Designing a minibinder against a Bacteroidota inclusion body protein

The binder covers a strand edge, a short helical patch and a neighbouring loop on its target, an inclusion body protein from Bacteroidota.

Target sequence: MSKQVIITITVDTDTLVKEFPKGGDITDHSVIVMTQEGGYFSYKTAFKDKLVTETAAGDAIKWKITSKNANDALKLVAYKGDKSMLDIFKSQPAKDAADDKEFNGNVKDSLPQVTLTTTYTFDFCLKKQPDIVWSWDPDIIAQYPPR

Starting binder, 67 residues: MIVNVLYMDADGFFVTEALSEEEFRERYEIEEESDEPIEVDDPDELNEIVGVAFNADGKSYRVRRKQ

Modelled complex:
């Protein structure tokens, strides 16, 4: 019943550094491509950096980050959620202690019979330049029962 | 070792920031230390200054951001 959802974040770091050399919000939607393995229905969105991930009670979500340029090492730095994430997650998504590239979140074991939506923001950086931080904001939808 | 710090930013977003142990010790004062998870009974007690932290060894902290 519970599923492992794996979200891979692939960043065009050559374009990223050129267009956003001082960090900040990534307003060019071509820089990040998000893909999902596992889980349920994958929603189509206008932009590939705005993945909408469907989850259900007891699910685990893993976010992984990588660059199109094999010479660039990235790390996820922070997960930001509004108050609605407290209704969805058992504990807020947090970094895996063993892997700088991963954040993990666990959906509550029980969800109400309504659709819950949370928007979130991830911050990330190049490992070699941790003072320069970039951000973007995809979505999560949680439902019970799962489809 | 990675330390995750959960706090609430000025806009009301809940942030989990991943820090090295050195960064954590540089930025935060530890007010309480526990070998068990620290429960936040009221999420509104978190803010830009007051947070909770946890690491992979199961150690948890109530923390206050330095300056």

All structures and binding effects here are computed, not measured. Each round alters the parent sequence, the best binder so far.

What happens when V15E and T16L alter the binder's second strand? V15 rests against target K80, while T16 pairs backbones with Y79, hydrogen-bonds to Q92 and the P93 backbone, and touches A94. The predicted effect is negative. No reliable binding geometry emerges, and neither substitution can be blamed alone.

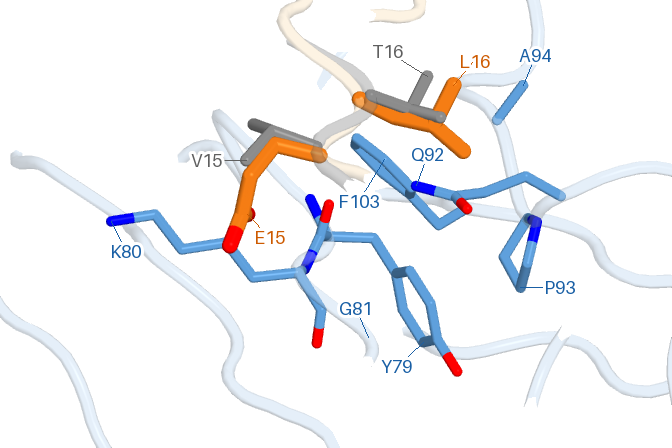
V15E and T16L on the parent pose near target Y79, K80 and Q92, with old side chains gray, new ones orange and target residues blue. The close-ups each come from a single predicted structure, whose polar contacts are dashed; some don't hold up in repeat predictions, and the text doesn't count them.

How does F14S fare? Binder F14 packs against target K83, M85 and L86, with backbone hydrogen bonds to G81 and Q92. Serine is predicted to destabilize the complex. The binder's placement becomes uncertain, probably because a small polar group cannot cover the greasy M85 and L86.

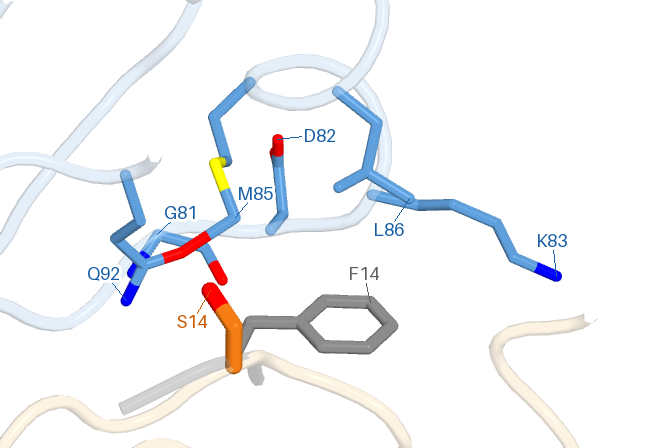
F14S on the parent pose, beside target K83, M85 and L86.

What about L6Y with V15H, where the binder touches target Q92 and K80 respectively? The pair is predicted to be damaging. There are no dependable contacts to inspect, though either ring may be hard to accommodate.

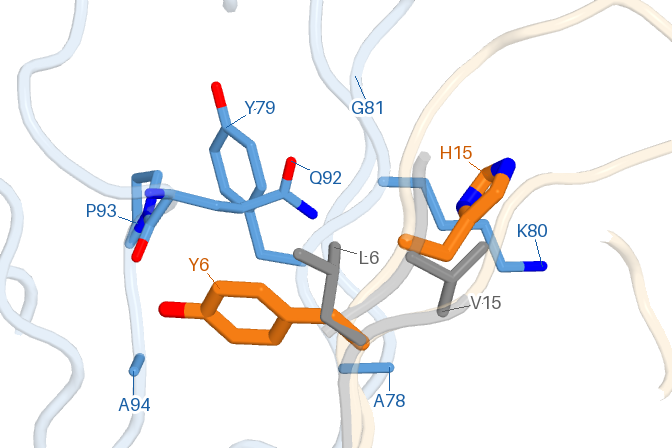
L6Y and V15H on the parent pose, near target K80 and Q92.

Binder F54, on the fourth strand, leans on target A94, so what does F54N do? Its predicted effect is negative, and the modelled arrangement is unreliable. A polar amide is presumably a poorer partner for alanine's methyl group.

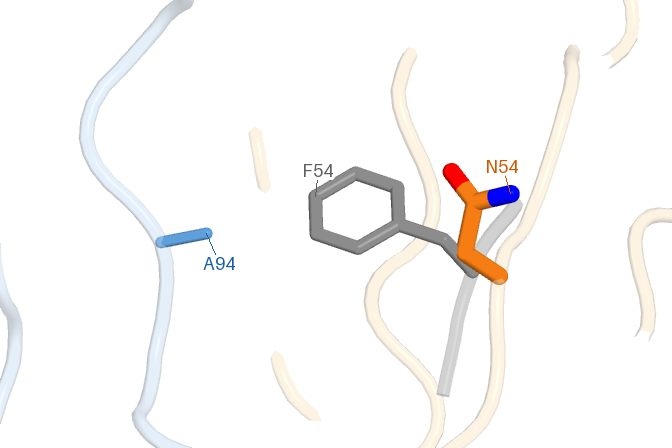
F54N beside target A94.

What follows from L6I, which replaces the binder leucine against target Q92 with its isomer? It is predicted to destabilize the complex, leaving no convincing fit. Since size and greasiness barely change, shape may matter here.

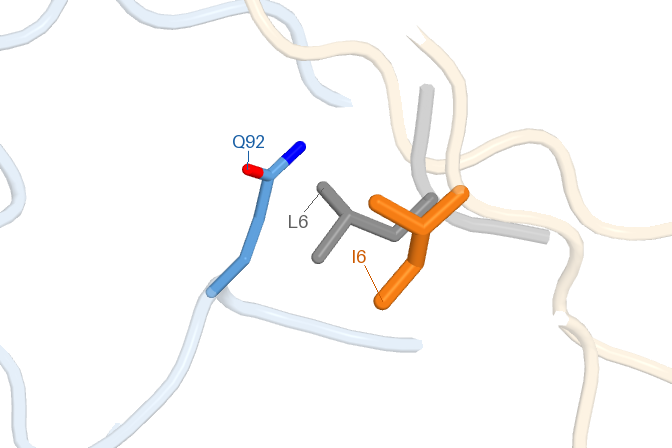
L6I beside target Q92.

Binder N4 touches target A94 and K95 and hydrogen-bonds to the K95 backbone. What should we expect of N4Y? Tyrosine is predicted to be damaging. The binder has no clear position, perhaps because the large ring cannot reproduce the compact amide's hydrogen bond.

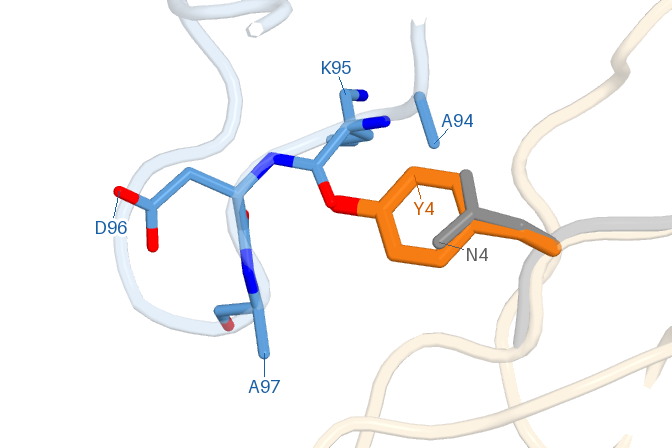
N4Y on the parent pose, near target A94 and K95.

And if N4Q accompanies F54E? Both original binder residues touch target A94, and N4 also bonds to K95. The predicted effect is negative, with the docking unresolved. A longer amide or a charge beside A94 could be responsible.

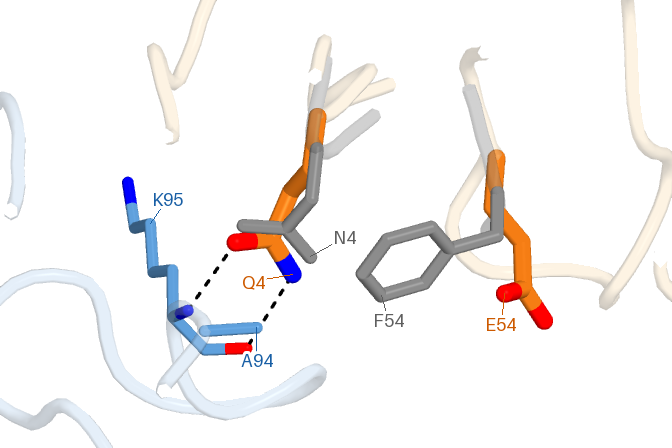
N4Q and F54E near target A94 and K95.

How does the binder respond to F14E and V15Y, where F14 covers target M85 and L86 and V15 meets K80? Together they are predicted to destabilize the complex. No trustworthy structure results. Burying a carboxylate is plausibly costly, but the tyrosine may contribute.

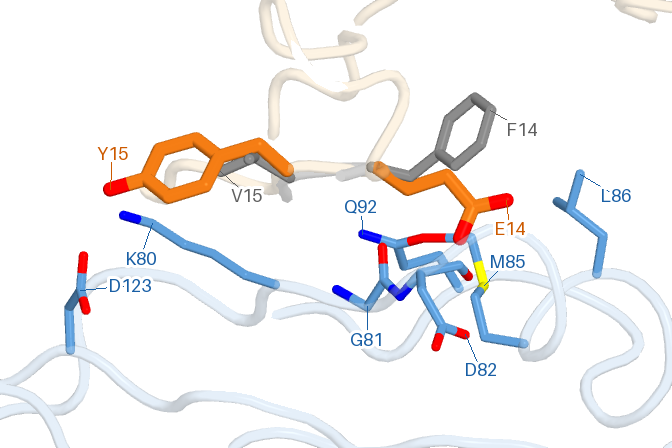
F14E and V15Y on the parent pose, near target K80, M85 and L86.

What does L6H make of the binder's contact with target Q92? Histidine is predicted to be damaging, and its contacts cannot be assigned. Leucine's modest contact does not readily explain this position's sensitivity.

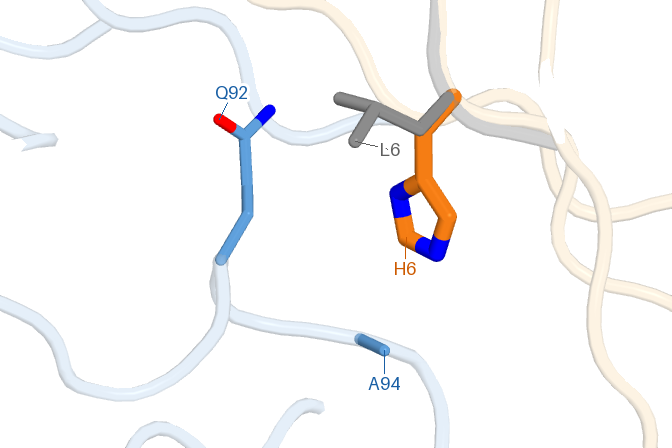
L6H on the parent pose, near target Q92 and A94.

Suppose F14D replaces the binder's ring against target K83, M85 and L86: what then? The predicted effect is negative, with no well-defined complex. Any attraction to K83 seems insufficient to repay the lost hydrophobic packing.

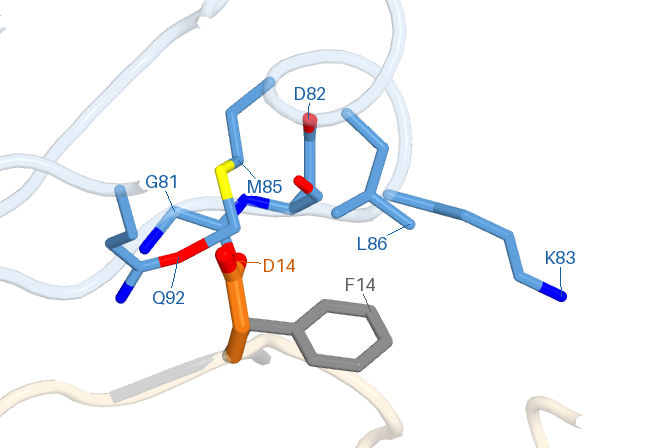
F14D on the parent pose, beside target K83, M85 and L86.

Where do F14H and V15Q lead, changing the binder residues on the target's helical patch and K80? This combination is predicted to be damaging. Its geometry is doubtful. Histidine may be too polar for the patch, although glutamine's share is unknown.

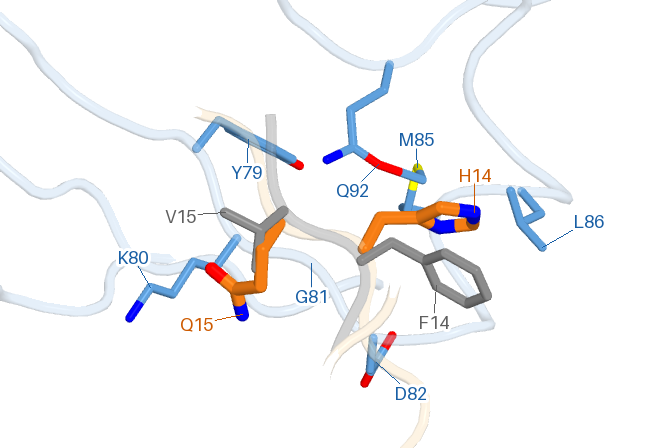
F14H and V15Q on the parent pose, near target K80, M85 and L86.

Binder A18 pairs backbones with target V77 and nestles against K95 and F103. What comes of A18L? Leucine is predicted to destabilize the complex. The binder cannot be placed reliably, which suggests limited room here. The starting design remains the parent sequence.

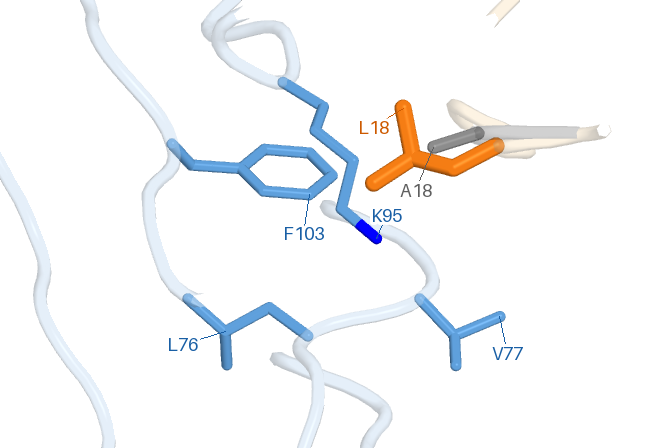
A18L on the parent pose, near target V77, K95 and F103.

What about F14L with P43G? Binder F14 lies against target K83, M85 and L86, and P43 reaches L86 from a loop. The pair is predicted to be strongly advantageous, and both enter the parent sequence. L14 keeps the backbone bond to G81 and packs against M85 and L86, while G43 only grazes L86. Target K83 gains contact with binder M8 and a backbone hydrogen bond with binder D42. Leucine may fit the hydrophobic patch better, and glycine may let the loop adjust, but their contributions cannot be separated.

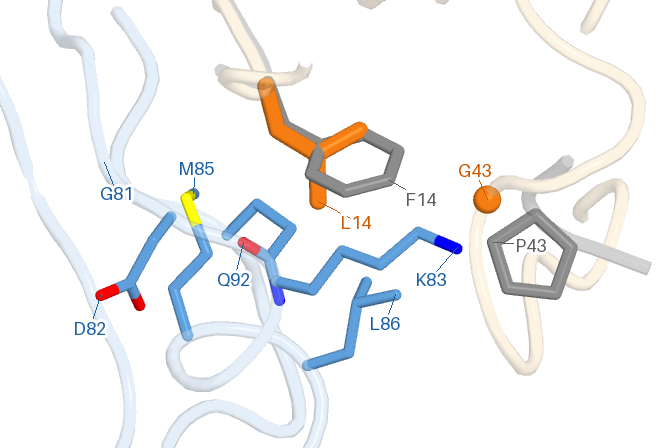
F14L and P43G near target K83, M85 and L86.

How do I2V and N4L affect the binder's first strand? I2 now touches target K95 and D100, while N4 meets A94 and bonds to the K95 backbone. The predicted effect is strongly negative, and no credible arrangement remains. Leucine's side chain cannot hydrogen-bond, a possible cause, though shortening I2 may also matter.

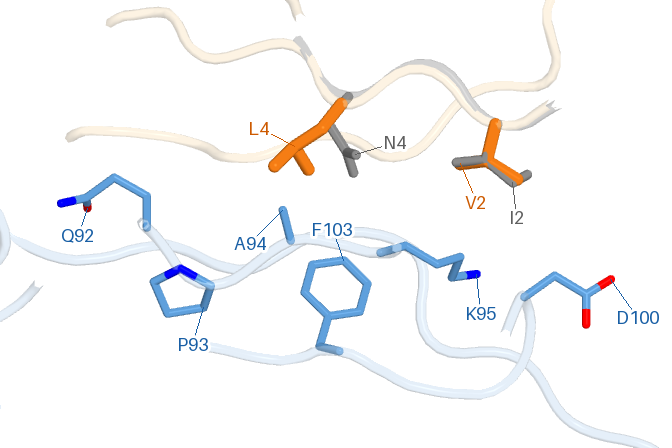
I2V and N4L on the parent pose, near target A94, K95 and D100.

In the parent sequence, binder T16 pairs with target Y79 and touches A94. What does T16I bring? It is predicted to stabilize the complex and is carried forward. I16 retains those contacts and also reaches target M85, Q92 and P93. Replacing the hydroxyl with hydrocarbon probably suits this partly nonpolar site, while preserving the beta-branching that strands favor.

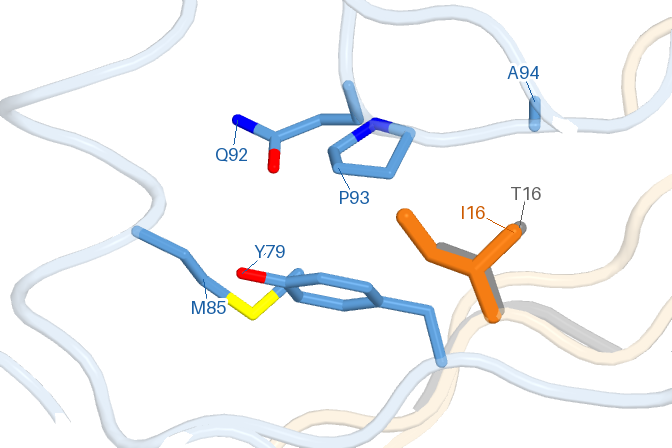
T16I among target Y79, M85, Q92, P93 and A94.

What if I16V trims the binder side chain lying against target M85, Q92, P93 and A94? Valine is predicted to be tolerated, with essentially no change, so the parent sequence keeps isoleucine. V16 still pairs with Y79 but packs only against A94. Nonpolar, branched character therefore seems more important than isoleucine's extra reach.

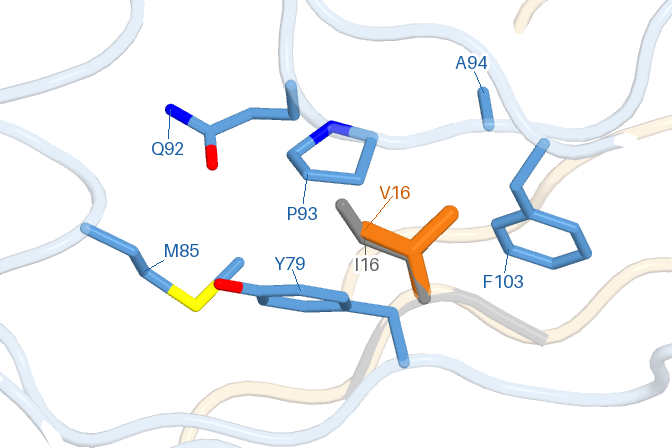
I16V near target Y79, M85 and A94.

And what of I16A, replacing the same binder isoleucine between target M85 and A94? Alanine is predicted to be severely damaging. The binder loses any definite placement, suggesting that a lone methyl group fills too little space or supports the strand poorly.

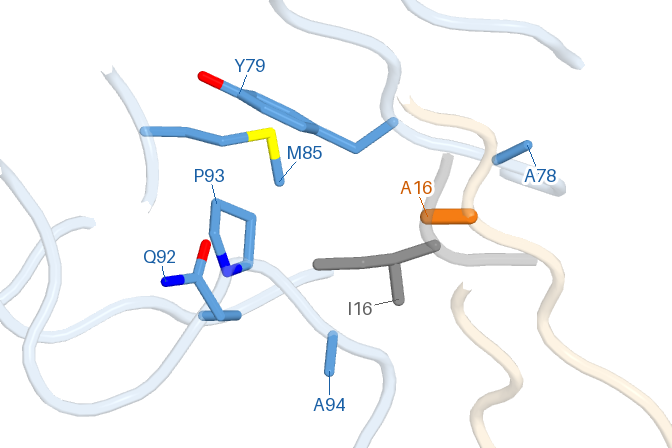
I16A on the parent pose, near target Y79, M85 and A94.

The best design carries F14L, P43G and T16I. Its interface is confidently modelled, and its predicted binding is far better than at the start.

Final binder: MIVNVLYMDADGFLVIEALSEEEFRERYEIEEESDEPIEVDDGDELNEIVGVAFNADGKSYRVRRKQ

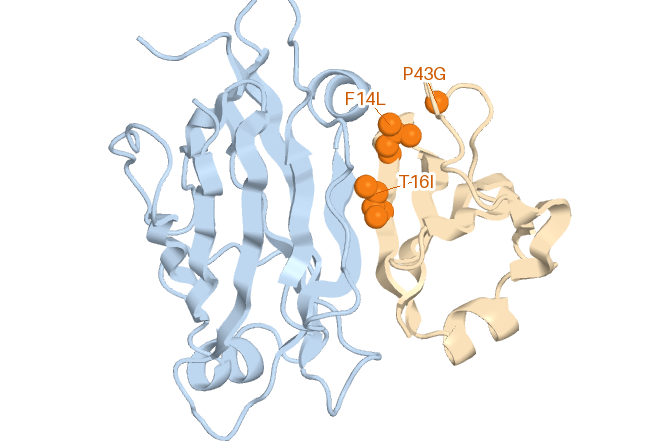
The final complex, with the target pale blue, the binder pale orange and the side chains changed from the start as orange spheres.

What, then, does this target want? The predictions favor a binder strand whose positions 14, 16 and 18 pair backbones with target G81, Y79 and V77. They favor leucine at 14 against target M85 and L86, tested only alongside glycine at 43, with isoleucine or valine at 16 and small alanine at 18.

Around that strand, the favored binder keeps N4 bonded to the target's K95 backbone, I2 against K95, V15 against K80 and F54 against A94, and it retains L6. Binder D9 and D44 form modelled salt bridges with target K80 and K83, though neither is varied. The predictions argue against polar or charged residues at 14, alanine at 16, extra bulk at 4 or 18 and a polar replacement for F54. Changes at 2 and 15 are disfavored only in combinations, so those preferences remain less certain.